Engineer: The target is a DUF6916 domain-containing protein from Roseobacteraceae, with this sequence: MDIATLTPEQFEPLIGQPVSVATSQGELALTVVSVAPHSGDSRPDAAVRTGFTVTLSGPQSPMLEQGAWEITLPGVGAAALFLSPFDQTDTATRYEIIFN

The starting minibinder is: SKELEKVVKKVEDYFKKNFGRLAEQVLQQTNIGNSTPEVLQDSLFLLLLVALGVKSWEMERKVREKVKERFAGMTKLEMLKNVFDLFEELKKEQ

Analyst: The structures and outcomes here all come from computed models of the complex, and none is measured.

Engineer: What does G53A do, in the binder loop between helices 3 and 4?

Analyst: It ranks worse than the start. The glycine only grazes target Q66, yet the alanine variant cannot be placed reliably. The loop may need a backbone shape that glycine adopts more easily, though the contacts do not show this.

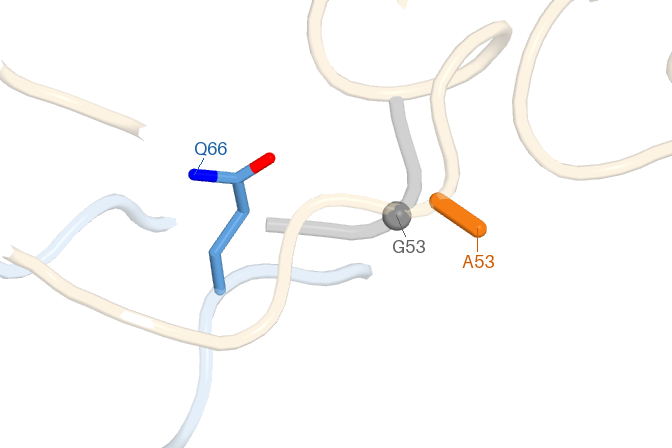
Binder edit G53A near target Q66, with the old residue in gray, the new one in orange and the target in blue. Each close-up shows one of several predicted models, with close polar atoms joined by dashes; the text counts only contacts that most of the models share.

Engineer: How about F45E, in helix 3?

Analyst: That edit is predicted to be damaging. Binder F45 makes only glancing contact with target E96, and with glutamate the binding pose is uncertain. Losing a large hydrophobic side chain could unsettle the binder's own packing.

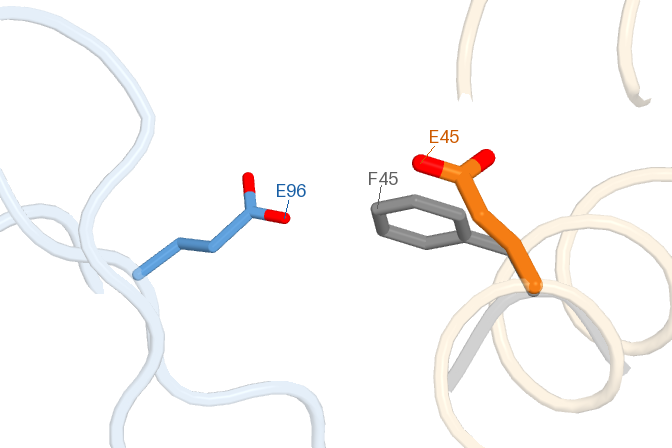
Binder edit F45E, shown with target E96.

Engineer: And F45I, at the same position?

Analyst: It also ranks worse than the start, again without a dependable pose. Isoleucine is uncharged, so repulsion from target E96 cannot explain both results. The size or flat shape of the ring probably matters, and F45 stays.

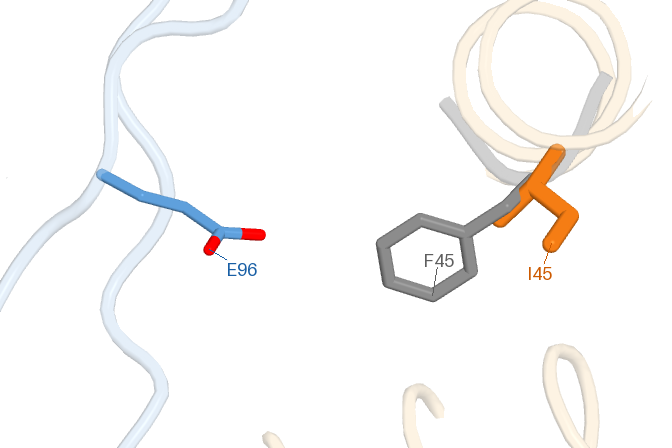
Binder edit F45I beside target E96.

Engineer: What happens with E60K, in helix 4?

Analyst: It ranks about level with the start and is not kept. Binder E60 rests against target F86, close to the like charge of target E96. Lysine instead hydrogen-bonds to target S84 and the backbone of P85. Meanwhile, binder L49 and W57 lose hydrogen bonds to target Q66 and Q88, and binder K55 leaves target E65, so gains and losses may cancel.

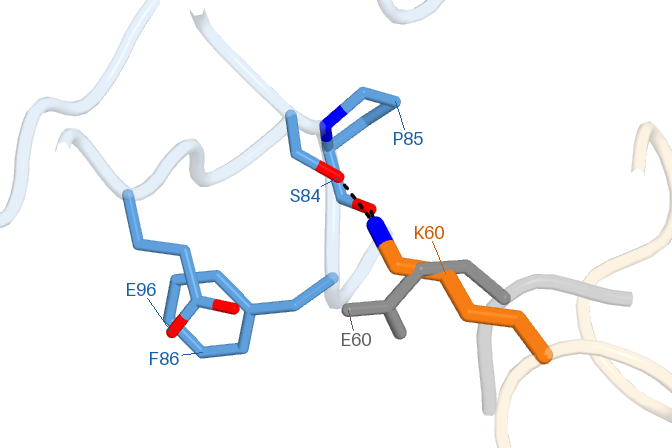
Binder edit E60K with target S84, P85, F86 and E96.

Engineer: What about R61D, one residue along?

Analyst: That variant is less likely to bind than the start, by the model. Binder R61 forms a salt bridge with target D87. Aspartate would put two negative charges together there, a plausible cause, although the variant's pose is too uncertain to confirm it.

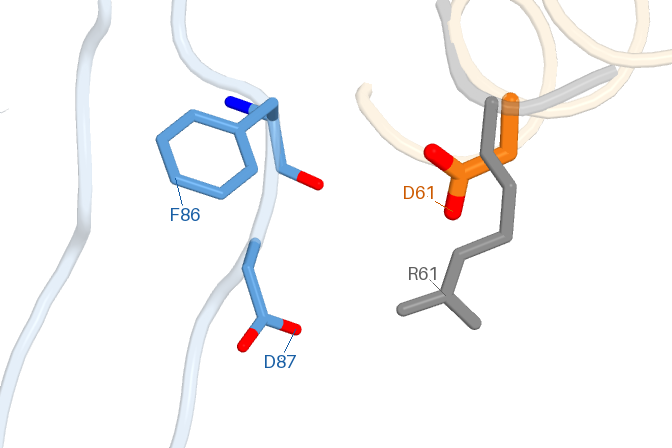
Binder edit R61D, overlaid on the earlier design's pose, with target F86 and D87.

Engineer: How does T30V fare, in the loop after helix 2?

Analyst: It is predicted to be tolerated, with no gain, so the start remains the best design so far. Threonine touches target I98 and N100, while the similarly shaped valine keeps only N100. The threonine hydroxyl appears dispensable.

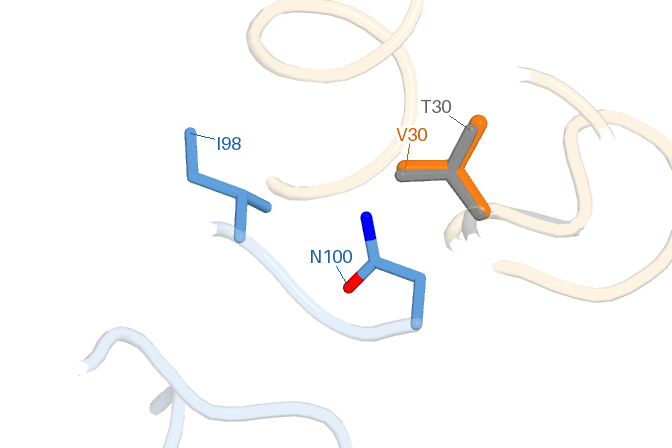
Binder edit T30V with target I98 and N100.

Engineer: What does Q25I do, in helix 2?

Analyst: It ranks better and becomes the best design so far. Glutamine hydrogen-bonds to the backbone of target A80, whereas isoleucine lies against both A80 and L81. Binder Q29 also gains contact with target I3 and L81. Nonpolar packing along this strand seems to outweigh the losses, which include hydrogen bonds elsewhere to target Q66 and Q88.

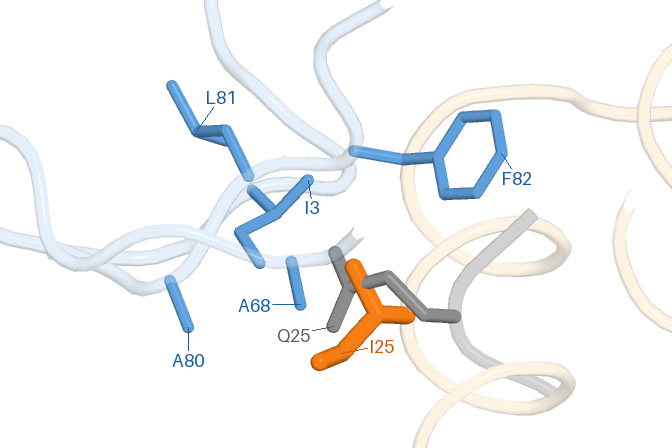
Binder edit Q25I among target I3, A68, A80, L81 and F82.

Engineer: With I25 in place, what about S43I, in helix 3?

Analyst: It is expected to be a far weaker binder and is dropped. Serine hydrogen-bonds to target N100, the last residue of the chain shown, while isoleucine merely presses against it. New backbone hydrogen bonds from binder N31 and N34 to that residue do not compensate. The site seems to need a small polar side chain.

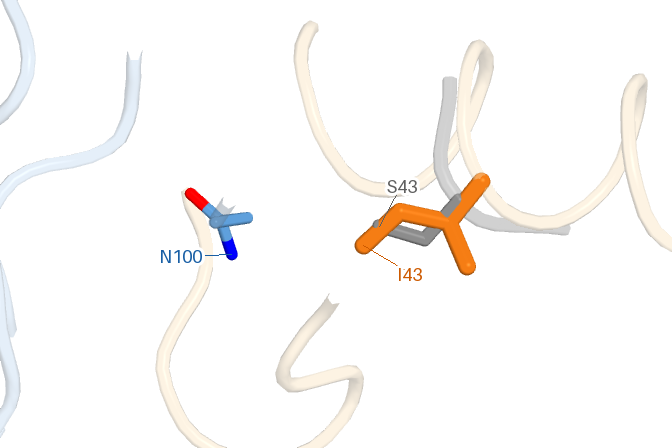
Binder edit S43I next to target N100.

Engineer: And R64N, in helix 4?

Analyst: The ranking hardly moves, so R64 stays. Arginine forms a salt bridge with target E96, while the shorter asparagine finds no lasting partner. Binder W57 gains a hydrogen bond to the backbone of target P85. Either that offsets the loss, or the bridge contributes little.

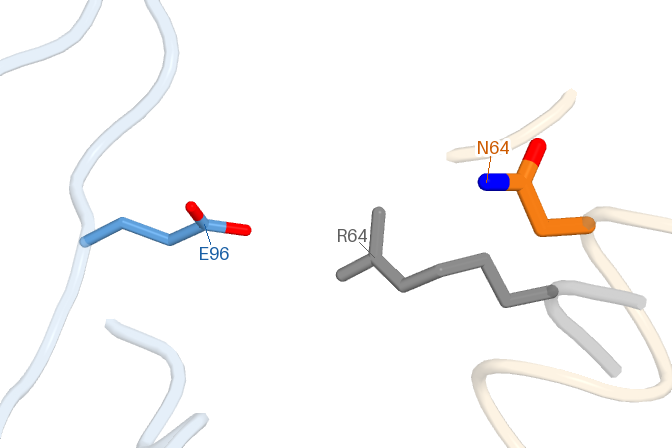
Binder edit R64N, shown with target E96.

Engineer: What comes of V39D, in helix 3?

Analyst: It is predicted to be advantageous and joins Q25I in the best design so far. Valine simply touches target N100. Aspartate keeps that contact, adds a backbone hydrogen bond to it, and both touches and hydrogen-bonds to target H38. This polar patch apparently rewards a side chain that can accept hydrogen bonds, which valine cannot.

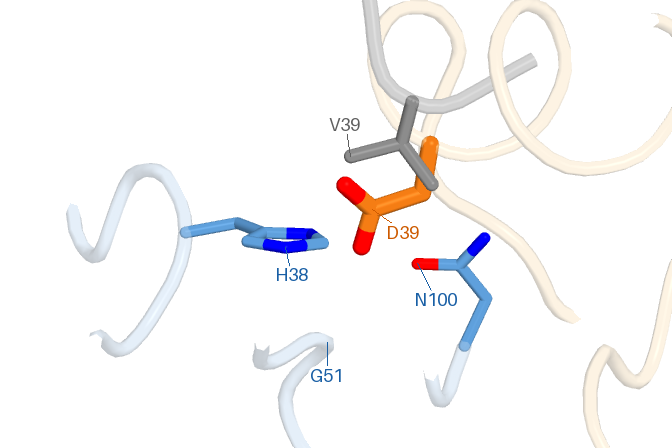
Binder edit V39D with target H38, G51 and N100.

Engineer: On that design, how does E60Q compare?

Analyst: It ranks about the same and is not adopted. Glutamine removes the negative charge near target E96 and hydrogen-bonds to target Q66, although binder D39 now sits near the like charge of target D41. Since neither lysine nor glutamine helps, repulsion at binder position 60 is probably a minor cost.

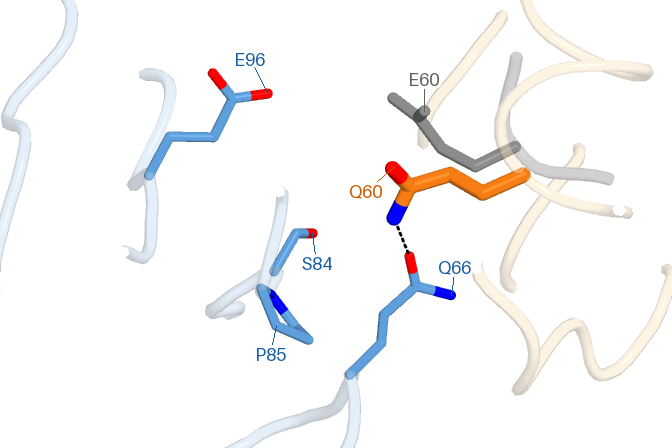
Binder edit E60Q with target Q66, S84, P85 and E96.

Engineer: What about Q29V, in helix 2?

Analyst: It ranks far worse than the best design so far. Binder Q29 nestles among target I3, L81, F82 and F99, and hydrogen-bonds to the backbone of target F82 and I98. Valine retains the backbone links to target R49 and N100, but loses the side-chain hydrogen bonds and no longer reaches L81 or F82.

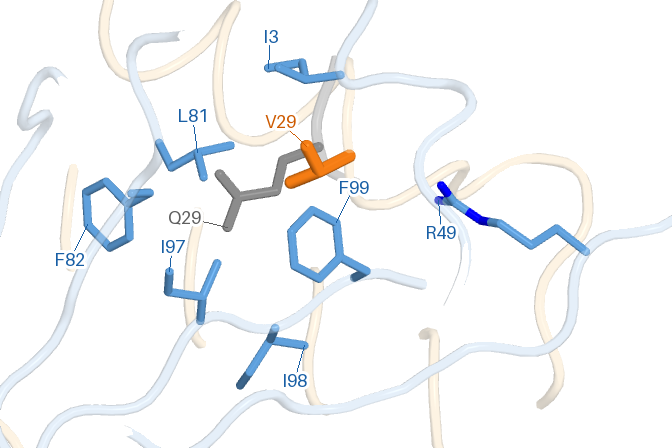
Binder edit Q29V among target I3, R49, L81, F82, I98 and F99.

Engineer: And Q29M?

Analyst: It is expected to be a weaker binder too, so Q29 stays. Methionine reaches the same hydrophobic residues as glutamine but lacks its hydrogen bonds to the backbone of target F82 and I98. The penalty is smaller than with valine, which suggests that both the length and the amide of glutamine contribute.

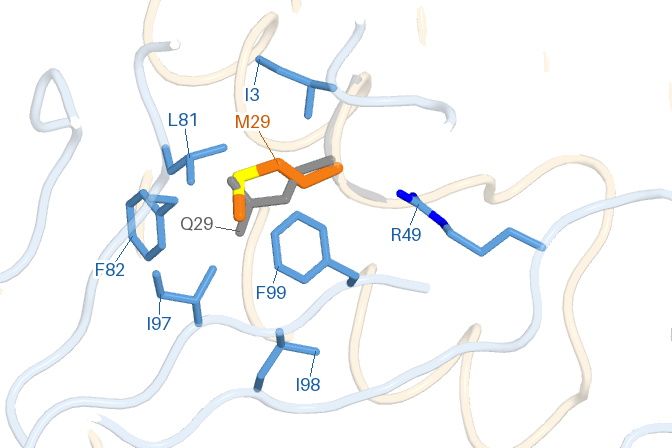
Binder edit Q29M among target I3, R49, L81, F82, I98 and F99.

Engineer: What does D39N do?

Analyst: It is predicted to be neutral, and D39 is retained. Asparagine preserves the hydrogen bond to target H38 and the backbone link to target N100, while adding side-chain hydrogen bonds to target D41 and N100. The advantage over valine therefore seems to come from hydrogen bonding, with no need for a negative charge.

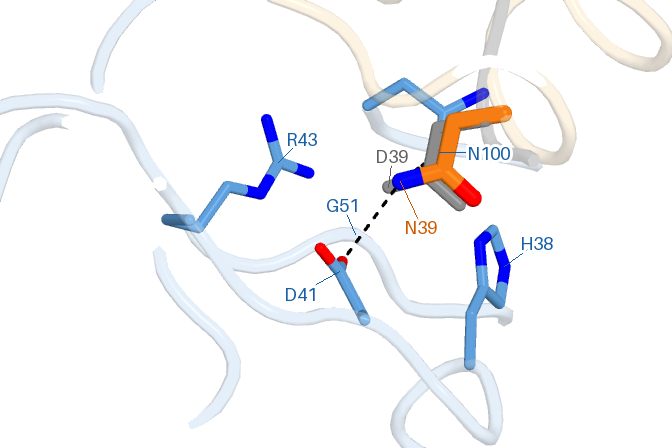
Binder edit D39N with target H38, D41, R43, G51 and N100.

Engineer: How does W57I fare, in helix 4?

Analyst: It is far more likely to bind, by the model, and becomes the best design so far. Tryptophan contacts target M63 and the strand from P85 to Q88, while isoleucine covers the same strand without M63. Elsewhere, binder L22 meets target G67, binder T30 meets target F99, and binder N31 gains a backbone hydrogen bond to target N100. The smaller side chain may let the whole binder seat better, since the local contacts alone do not explain so large a gain.

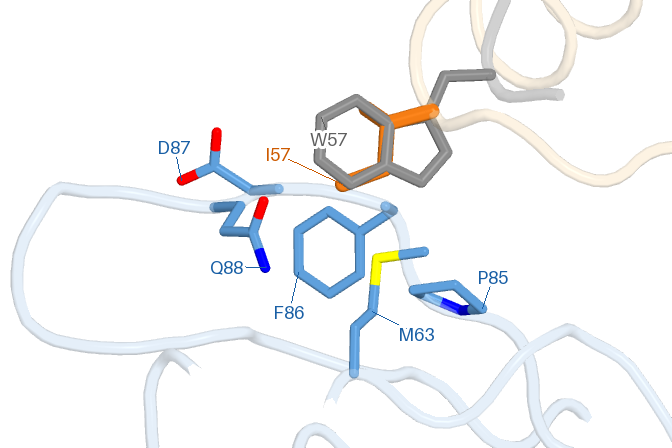
Binder edit W57I with target M63, P85, F86, D87 and Q88.

Engineer: With I57 carried forward, what does D39N do now?

Analyst: Again the ranking is essentially unchanged, and D39 stays. Both side chains hydrogen-bond to target H38 and make the same contacts with target N100. Binder I25 loses touch with target A80, and binder Q29 with target I3, at no evident cost.

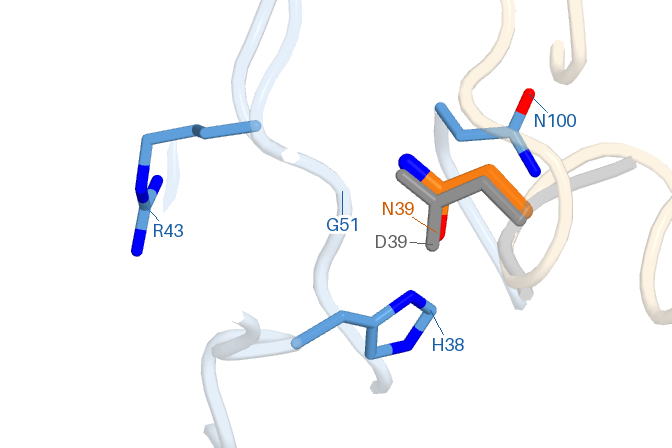
Binder edit D39N with target H38, R43, G51 and N100.

Engineer: What about Q28A, in helix 2?

Analyst: The edit is predicted to be tolerated but brings no advantage, so it is left out. Alanine touches target I3 as glutamine does, suggesting that the long polar side chain adds little here.

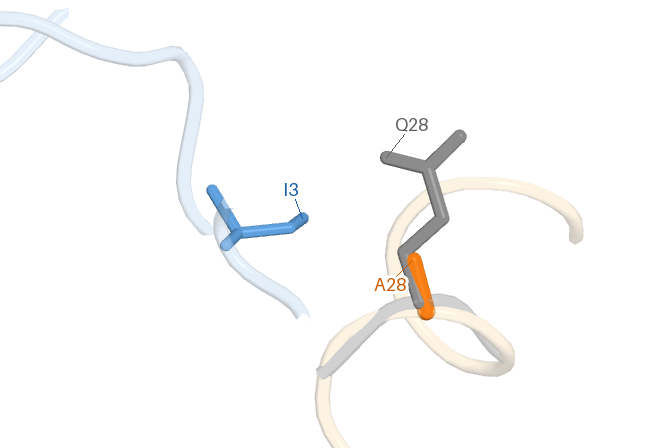
Binder edit Q28A beside target I3.

Engineer: And I25V, in the same helix?

Analyst: It ranks alongside the best design so far, which keeps I25. Both residues lie against target L81 and F82, with valine touching target A68 in place of A80. Either branched hydrophobic side chain seems to suit this patch.

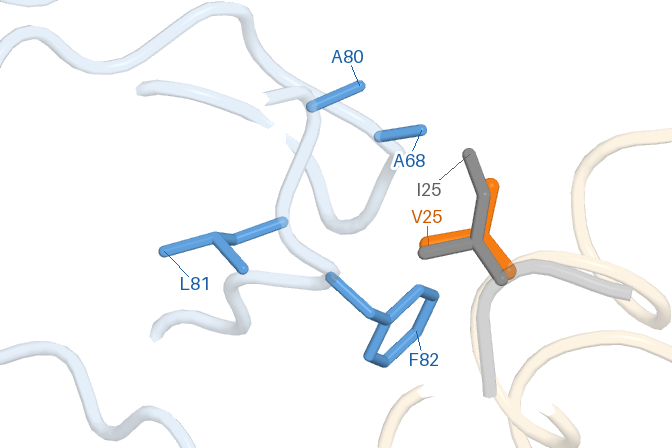
Binder edit I25V with target A68, A80, L81 and F82.

Engineer: Which design is best overall?

Analyst: The one carrying Q25I, V39D and W57I ranks far better than the start, and its interface is predicted with confidence. Its sequence is: SKELEKVVKKVEDYFKKNFGRLAEIVLQQTNIGNSTPEDLQDSLFLLLLVALGVKSIEMERKVREKVKERFAGMTKLEMLKNVFDLFEELKKEQ

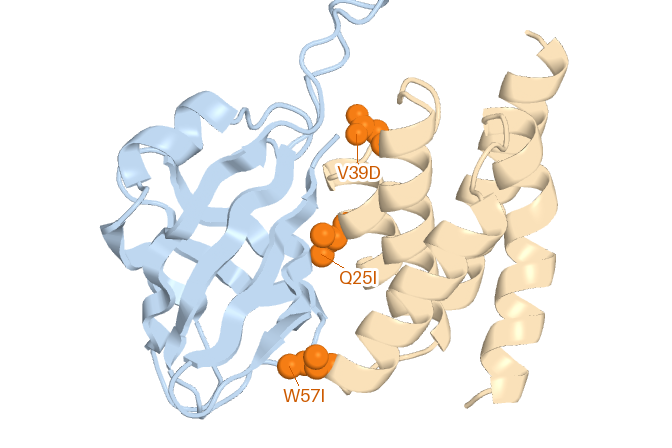
The final complex, with the target in pale blue, the binder in pale orange and the side chains from Q25I, V39D and W57I as orange spheres.

Engineer: What does this target want from a binder?

Analyst: The predictions favor hydrophobic cover around target F82, supplied by binder V26, L46, V50 and isoleucine or valine at 25. They favor glutamine at binder position 29, where it combines packing with hydrogen bonds to the target backbone. Around target H38 and N100 they prefer polar partners, namely aspartate or asparagine at binder position 39 and serine at 43. Along the target strand from P85 to Q88, they favor isoleucine over tryptophan at binder position 57, with binder R61 paired to target D87.

Binder positions 28, 30, 60 and 64 tolerate the edits tried. By the model, the changes to avoid in the binder are hydrophobic replacements at 29 or 43, a negative charge at 61, and the loss of F45 or G53, even though those two scarcely contact the target.